# Shaping a nanobody against a Burkholderiales DUF3168 protein

The target, a DUF3168 domain-containing protein from Burkholderiales: MSLESTLVELIKVRCARVFPDEAPFGTETPYVIYQQVGGDALAYVEGTMPDKRNAHMQIAVWDATRAGAISLALQLEADLVATMKAEPLGAFVSAASDFPDRRGTHQDFSIWWDR

The starting nanobody: QVQLVESGGGLVQAGGSLRLSCAASGNLDGELVVGWYRQTPGSQRELVATINGFEYADAGNTNYVDSVKGRFTISGDNAKNTVYLQMSSLKPEDTAVYYCNLIVVRFGTGELENYWGQGTQVTVSS

Here is the predicted structure of the unmutated complex.
Amino acid sequence: MSLESTLVELIKVRCARVFPDEAPFGTETPYVIYQQVGGDALAYVEGTMPDKRNAHMQIAVWDATRAGAISLALQLEADLVATMKAEPLGAFVSAASDFPDRRGTHQDFSIWWDR
Amino acid sequence: QVQLVESGGGLVQAGGSLRLSCAASGNLDGELVVGWYRQTPGSQRELVATINGFEYADAGNTNYVDSVKGRFTISGDNAKNTVYLQMSSLKPEDTAVYYCNLIVVRFGTGELENYWGQGTQVTVSS
Repeated sequence: MSLESTLVELIKVRCARVFPDEAPFGTETPYVIYQQVGGDALAYVEGTMPDKRNAHMQIAVWDATRAGAISLALQLEADLVATMKAEPLGAFVSAASDFPDRRGTHQDFSIWWDR
Repeated sequence: QVQLVESGGGLVQAGGSLRLSCAASGNLDGELVVGWYRQTPGSQRELVATINGFEYADAGNTNYVDSVKGRFTISGDNAKNTVYLQMSSLKPEDTAVYYCNLIVVRFGTGELENYWGQGTQVTVSS
């Protein structure tokens, strides 16, 4: 399975509404956004390609309340660490919203995966 | 500036029940997430359950890890600033130190504060 497919399947255990980059207009909370915001390309050591890749993933959780977003974010962090061996790159933080009826968090993860 | 005191741990036979309590005191002004975690020696703390605030539990404000779903219930009592973990159908695998966690997101600043209790031992005998 690809990194994206594995990630989406894992998130869907907790929240059915999972989207890359942004949610469709009118999406009801809660929903989760994932976005690859970086990742390191490993340099050749002996002229060979490395067998693992690094992804820097940002996971955003949107809910009607801050507490709702935080509690879902905590569940996702636990699942990602346990199942994908994701490394949190800090605690979740509040995400700004242009919409007054929702609250968000985002948290960054380093995930290594096989080519 | 916030203190959490856990109680209710102890020794119980497999199949039995215990209720853990986590009483919070101090400045609780903010949005609150309360969680129970557990830890066995040599392992990391594992999330068990969360509740949003000290409110009455329902499906919209609580979450559980799969291994305890249907057996454990998290609930709150806003008048006492206390969260409970009702543990039923206990198994030897549930033996651990149980910790209460409180996250406060302060009104105005949005500053996140993270508090832990001292832990309470739960031992489930065969």

The site is a mostly helical patch of the target, running from Thr65 to Ala78 and taking in Arg14, the loop residue Phe92 and the strand residue Arg103. Every structure and outcome here is a prediction, with no binding experiment behind it.

Numbering is sequential along each chain. Each design mutates the template, the best binder so far, beginning with a nanobody that cannot be placed confidently on the target.

## The three binding loops

How does a design with E31Q in CDR1, T50K in CDR2, and I103L and L112T in CDR3 fare against the template? It is predicted to fare worse. Neither binder has a reliable position, so contacts cannot explain the difference.

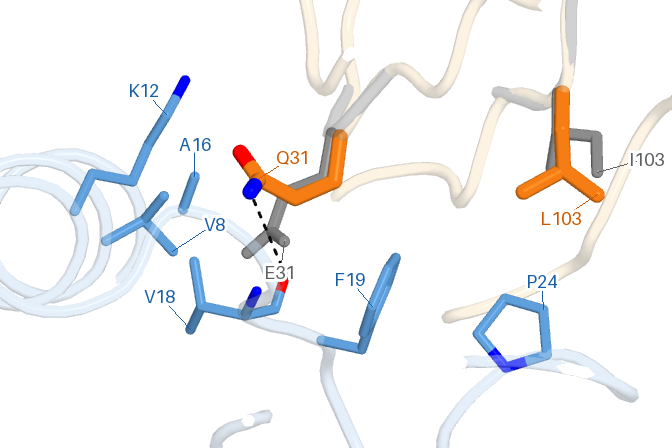
E31Q and I103L near target Lys12, Phe19 and Pro24, with the old binder laid onto the new pose, old side chains gray, new ones orange and target residues blue. Throughout, dashed lines are the polar contacts of just the one model drawn; some don't hold up in repeat predictions, and the text doesn't count them.

Are E31L, L32M, N52I and L112Q, spread over all three loops, likely to hurt the interaction? Yes, the prediction is that they do. The binder's placement stays uncertain, and no single mutation can be blamed.

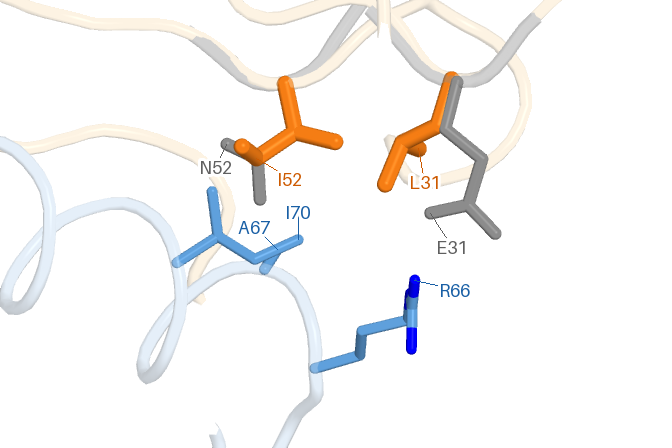
E31L and N52I near target Arg66, Ala67 and Ile70, with the old binder laid onto the new pose.

Were the binder to carry E31V, V33Q, N52P and L112T, how would it fare? Likely worse than the template. Proline restricts the CDR2 backbone, but with no dependable model of the complex, its role is unknown.

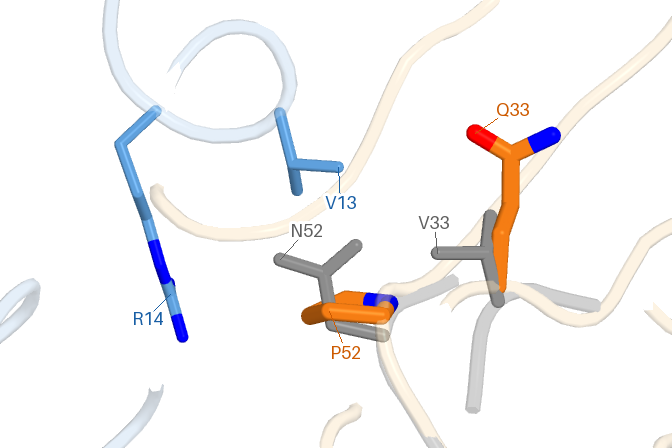
V33Q and N52P near target Val13 and Arg14, with the old binder laid onto the new pose.

How do E31V and N52P fare alongside V33N and I103L? This design is also predicted to fall behind, again without settling on the target.

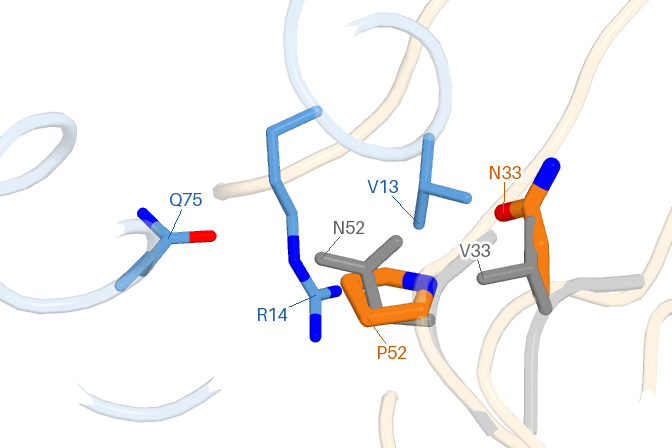
V33N and N52P near target Val13, Arg14 and Gln75, with the old binder laid onto the new pose.

Is E31D alone, which shortens an acidic CDR1 side chain, likely to hurt? Yes, it is expected to. The charge is preserved, and there are no trustworthy contacts to explain the loss.

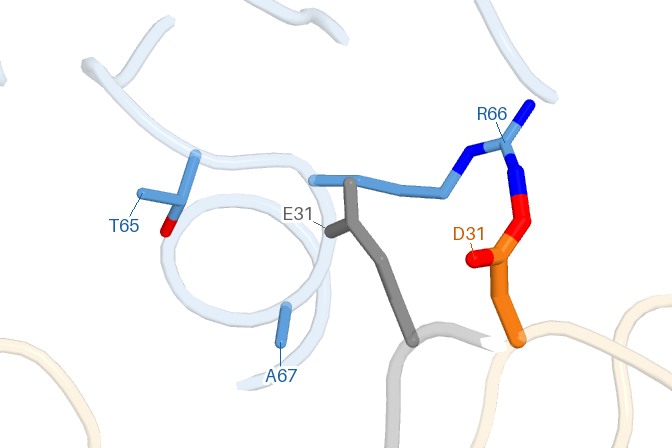
E31D near target Thr65, Arg66 and Ala67.

What if CDR3 carried L112M, trading a branched hydrophobic side chain for a flexible one? The design would likely do worse than the template. Where it sits remains unresolved.

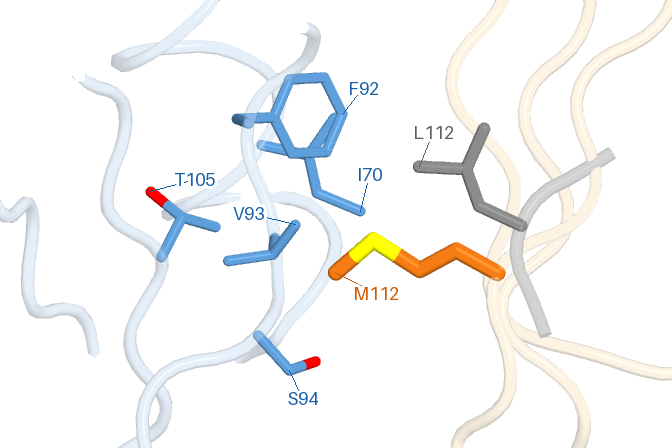
L112M near target Ile70, Phe92 and Val93.

How does E31Q fare alone, removing the charge while keeping the length? It is predicted to fare worse, still with no clear binding mode. Both conservative replacements for binder Glu31 thus fall short, and the starting nanobody remains the template.

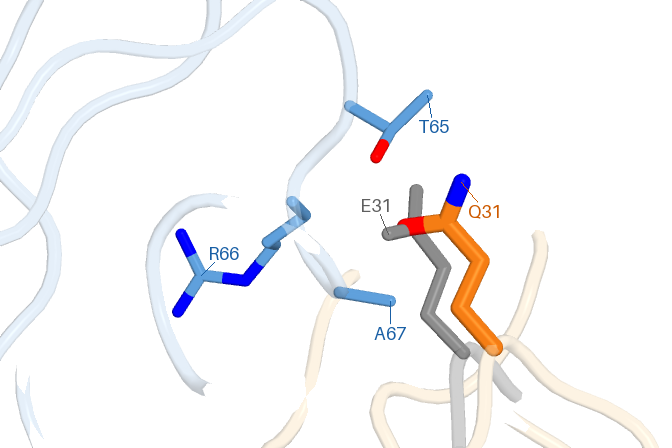
E31Q near target Thr65, Arg66 and Ala67.

## The CDR3 loop

Is G110E, which puts an acid in place of a CDR3 glycine with no established contacts, likely to hurt? No, it is predicted to help greatly, and this design becomes the template. The binder now takes a defined position, with Glu110 forming salt bridges to target Arg66 and Arg103 and a hydrogen bond from its own backbone to Arg66. A carboxylate paired with two positive side chains probably anchors the loop.

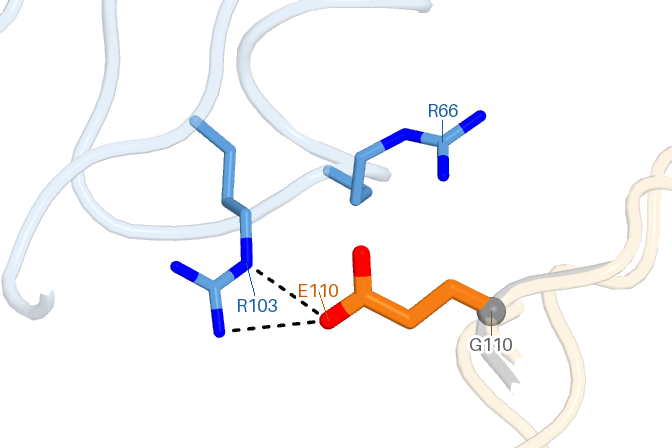
G110E with target Arg66 and Arg103, with the old binder laid onto the new pose.

Were the binder to carry L112D, replacing a leucine that rests against target Phe92, how would it fare? Likely on par with the template, which stays. Asp112 gains a salt bridge to target Arg66, but the Phe92 contact and binder Glu110's backbone hydrogen bond both disappear. The gain and the losses plausibly cancel.

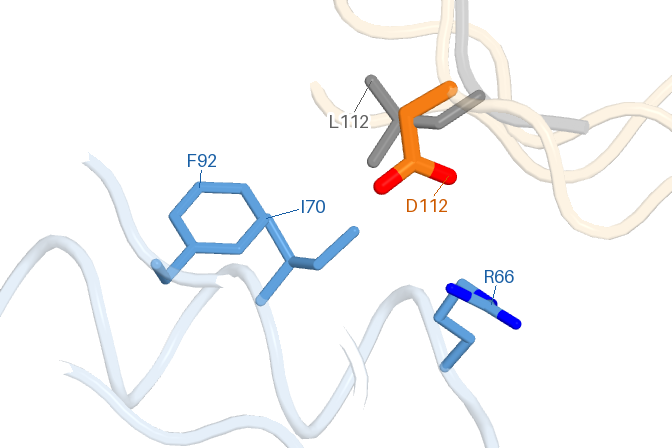
L112D near target Arg66, Ile70 and Phe92.

How does E110L fare, replacing the glutamate that pairs with target Arg66 and Arg103? It is predicted to fare far worse, and the binder's position becomes uncertain again. Leucine offers bulk but no charge, which suggests that the acid matters more than simply filling the space.

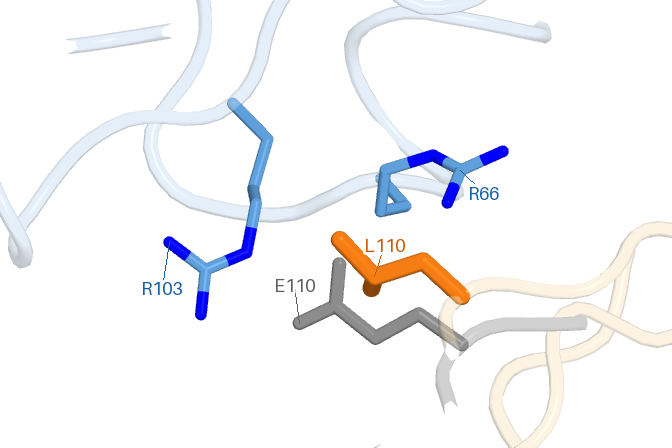
E110L near target Arg66 and Arg103, with the variant laid onto the earlier design's pose.

## The helix face and the loops around it

Is N52I, which removes a CDR2 hydrogen bond to target Ser71, likely to hurt? No, it is expected to help, and it is carried forward. Ile52 lies against target Ala67 and Ser71, while binder Thr50 takes up a hydrogen bond to Ser71. The small side chains on this helix probably leave room for a larger hydrophobic partner. The same mutation appeared in an earlier losing design, but with three others and without Glu110.

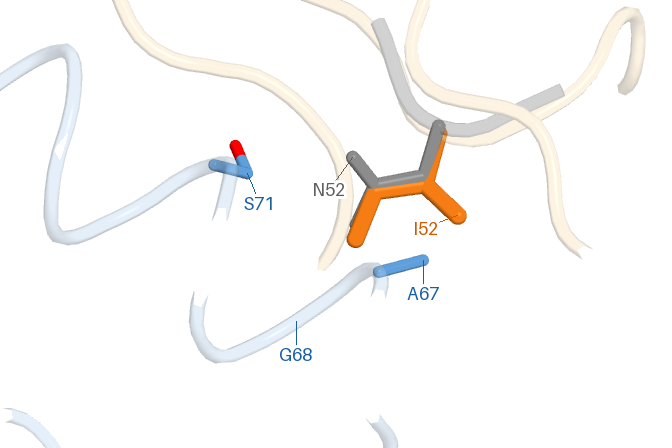
N52I beside target Ala67, Gly68 and Ser71.

Binder Leu32 grazes target Ala67, Val105 and Glu110 meet target Arg66, and Leu112 leans on target Phe92. What if the binder carried L32I, V105D, E110P and L112E? It would likely fare far worse, with no reliable placement. Proline removes the acid at 110 and stiffens the loop, while two hydrophobic residues become charged. Any of these could contribute, and the new acids do not rescue the design.

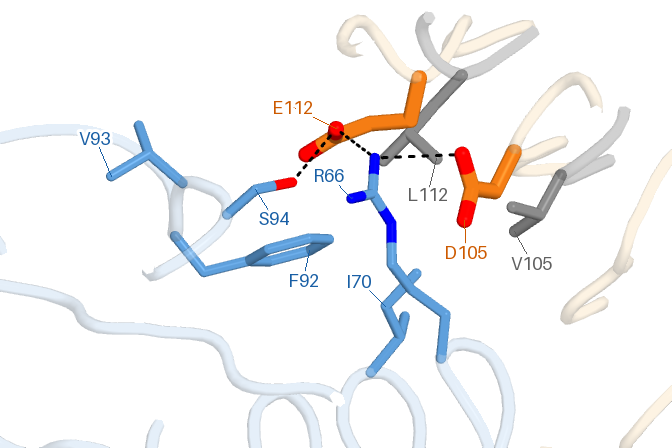
L112E and V105D near target Arg66, Ile70 and Phe92.

How does T50N fare, changing the threonine that hydrogen-bonds to target Ser71? It is predicted to fare about equally and is not adopted here. Asn50 nestles against Ser71 and bonds to that residue's backbone, so one polar contact seems to substitute for another.

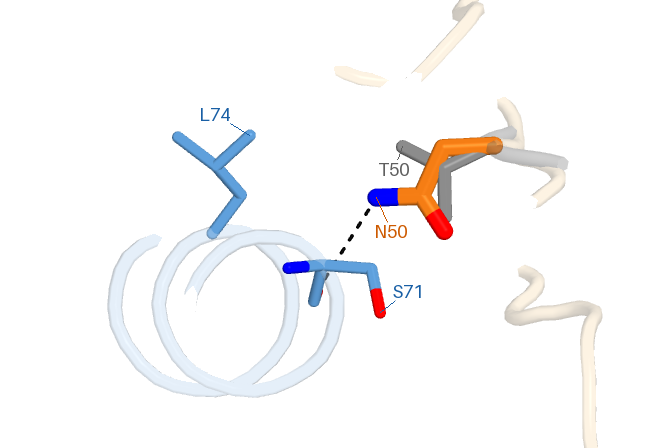
T50N beside target Ser71 and Leu74.

Is I103L likely to hurt, given that binder Ile103 sits against target Ile70 and Phe92? No, the predicted interaction stays about the same, and the template keeps isoleucine. Leu103 only brushes target Ile70, Leu74 and Phe92. Lighter contact over a wider hydrophobic patch may serve about as well.

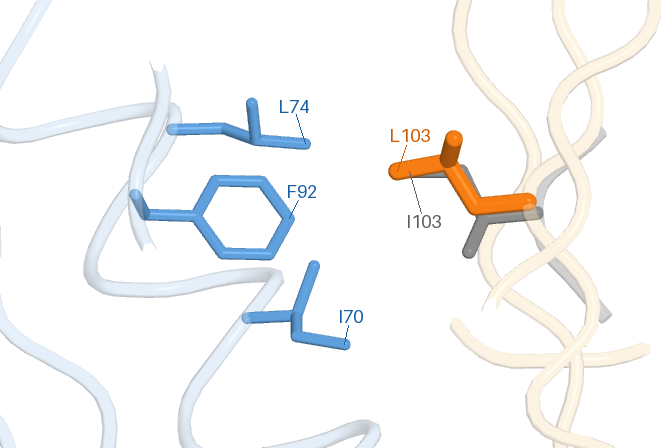
I103L near target Ile70, Leu74 and Phe92.

Binder Val33 covers target Ala67, Ile70 and Ser71, Ile52 meets target Ala67 and Ser71, and Val105 and Glu110 engage target Arg66. How would V33I, I52V, V105A and E110Y fare together? Likely far worse than the template. Ile33 keeps the same partners, but Val52 loses Ser71, Ala105 hardly reaches Arg66, and binder Ile103 slips off Ile70. Tyr110 retains the backbone hydrogen bond to Arg66, and binder Arg106 adds another. Thinner packing and the missing acid may outweigh that gain, though their effects cannot be separated.

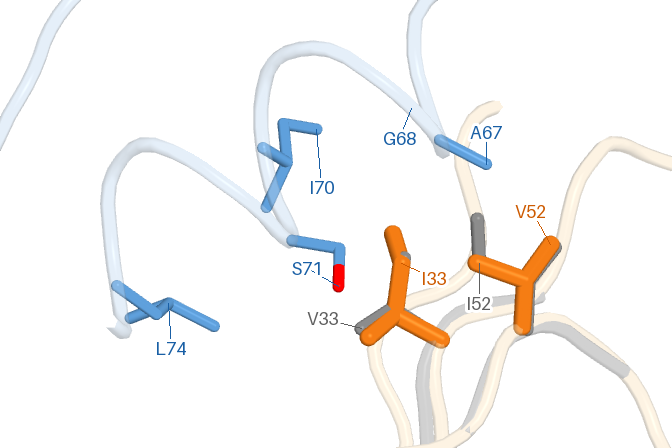
V33I and I52V near target Ala67, Ile70 and Ser71.

How does I52A fare, trimming the side chain that touches target Ala67 and Ser71? It is predicted to fare far worse. Ala52 keeps no lasting contact with the target, so this position apparently needs enough length to reach the helix, as well as nonpolar character.

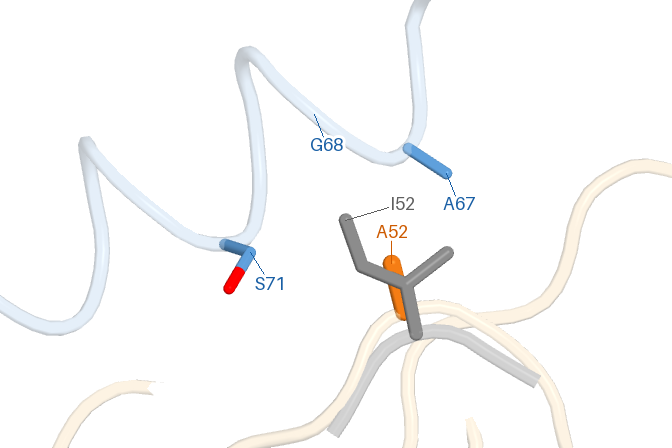
I52A near target Ala67, Gly68 and Ser71.

Binder Glu31 hydrogen-bonds to the backbone of target Arg66 and Ala67, Val33 lies on the helix, and Ile103 and Leu112 both touch target Phe92. Are E31V, V33Y, I103N and L112M likely to hurt? Yes, severely, according to the prediction, and the binder no longer has a dependable position. Lost hydrogen bonds, crowding by tyrosine and a polar residue in a hydrophobic patch are all possible causes.

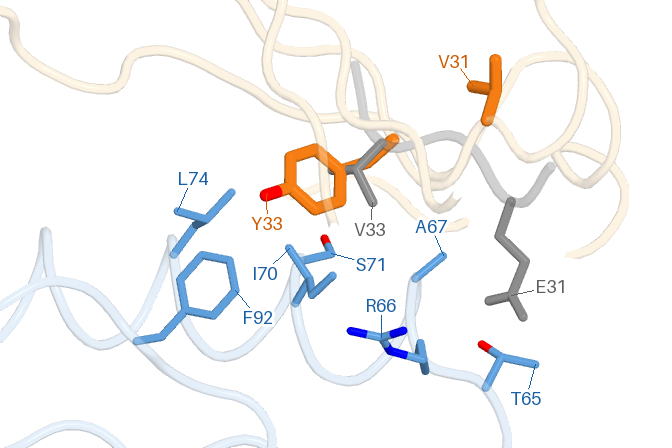
V33Y and E31V near target Arg66, Ala67 and Ile70, with the variant laid onto the earlier design's pose.

Binder Leu32 skims target Ala67, Thr50 bonds to target Ser71, and binder Val104 and Phe107 make no consistent contact. Were the binder to carry L32I, T50N, V104L and F107Y, how would it fare? Likely better than the template, so all four are kept. Ile32 still only skims Ala67, Asn50 lies against Ser71 and bonds to its backbone, and Leu104 and Tyr107 make no lasting contact. Since T50N alone was about neutral, the contacts do not explain the gain.

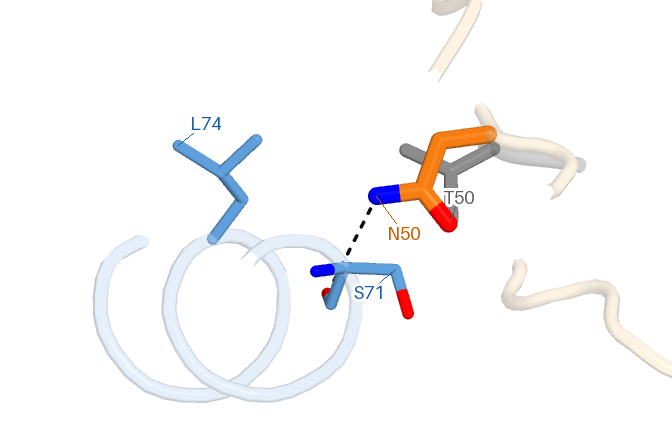
T50N beside target Ser71 and Leu74.

## The whole interface

That design is the best overall, carrying L32I, T50N, N52I, V104L, F107Y and G110E: QVQLVESGGGLVQAGGSLRLSCAASGNLDGEIVVGWYRQTPGSQRELVANIIGFEYADAGNTNYVDSVKGRFTISGDNAKNTVYLQMSSLKPEDTAVYYCNLILVRYGTEELENYWGQGTQVTVSS

It is predicted to fare far better than the starting nanobody, with a moderately confident interface.

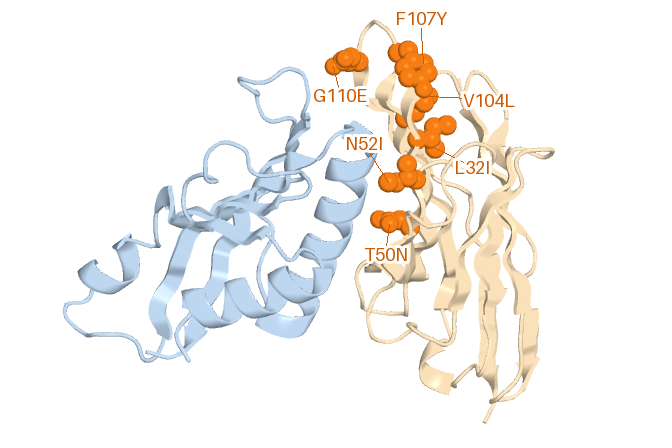
The final complex, with the target pale blue, the binder pale orange and the side chains that differ from the start as orange spheres.

The predictions favor, above all, a glutamate at binder position 110 facing target Arg66 and Arg103. Along the target helix, they favor Ile52 against Ala67 and Ser71, and a hydrogen-bonding threonine or asparagine at 50. The best model also has binder Glu31 bonded to the target backbone, Val33 on the helix, Val105 against target Arg66, and Ile103 and Leu112 against target Phe92. Leucine at 103 and aspartate at 112 are each tolerated.

The framework contributes contacts that no mutation tests. Binder Leu47, Asn63 and Tyr64 meet target Gln75, and binder Asp66 forms a salt bridge with target Arg14, although binder Lys69 brings a like charge close to that arginine.

The predictions argue against giving up the acid at 110 or shrinking 52 to alanine. They also suggest caution in changing several contact residues at once, since each such design fares far worse once the binder has a defined position.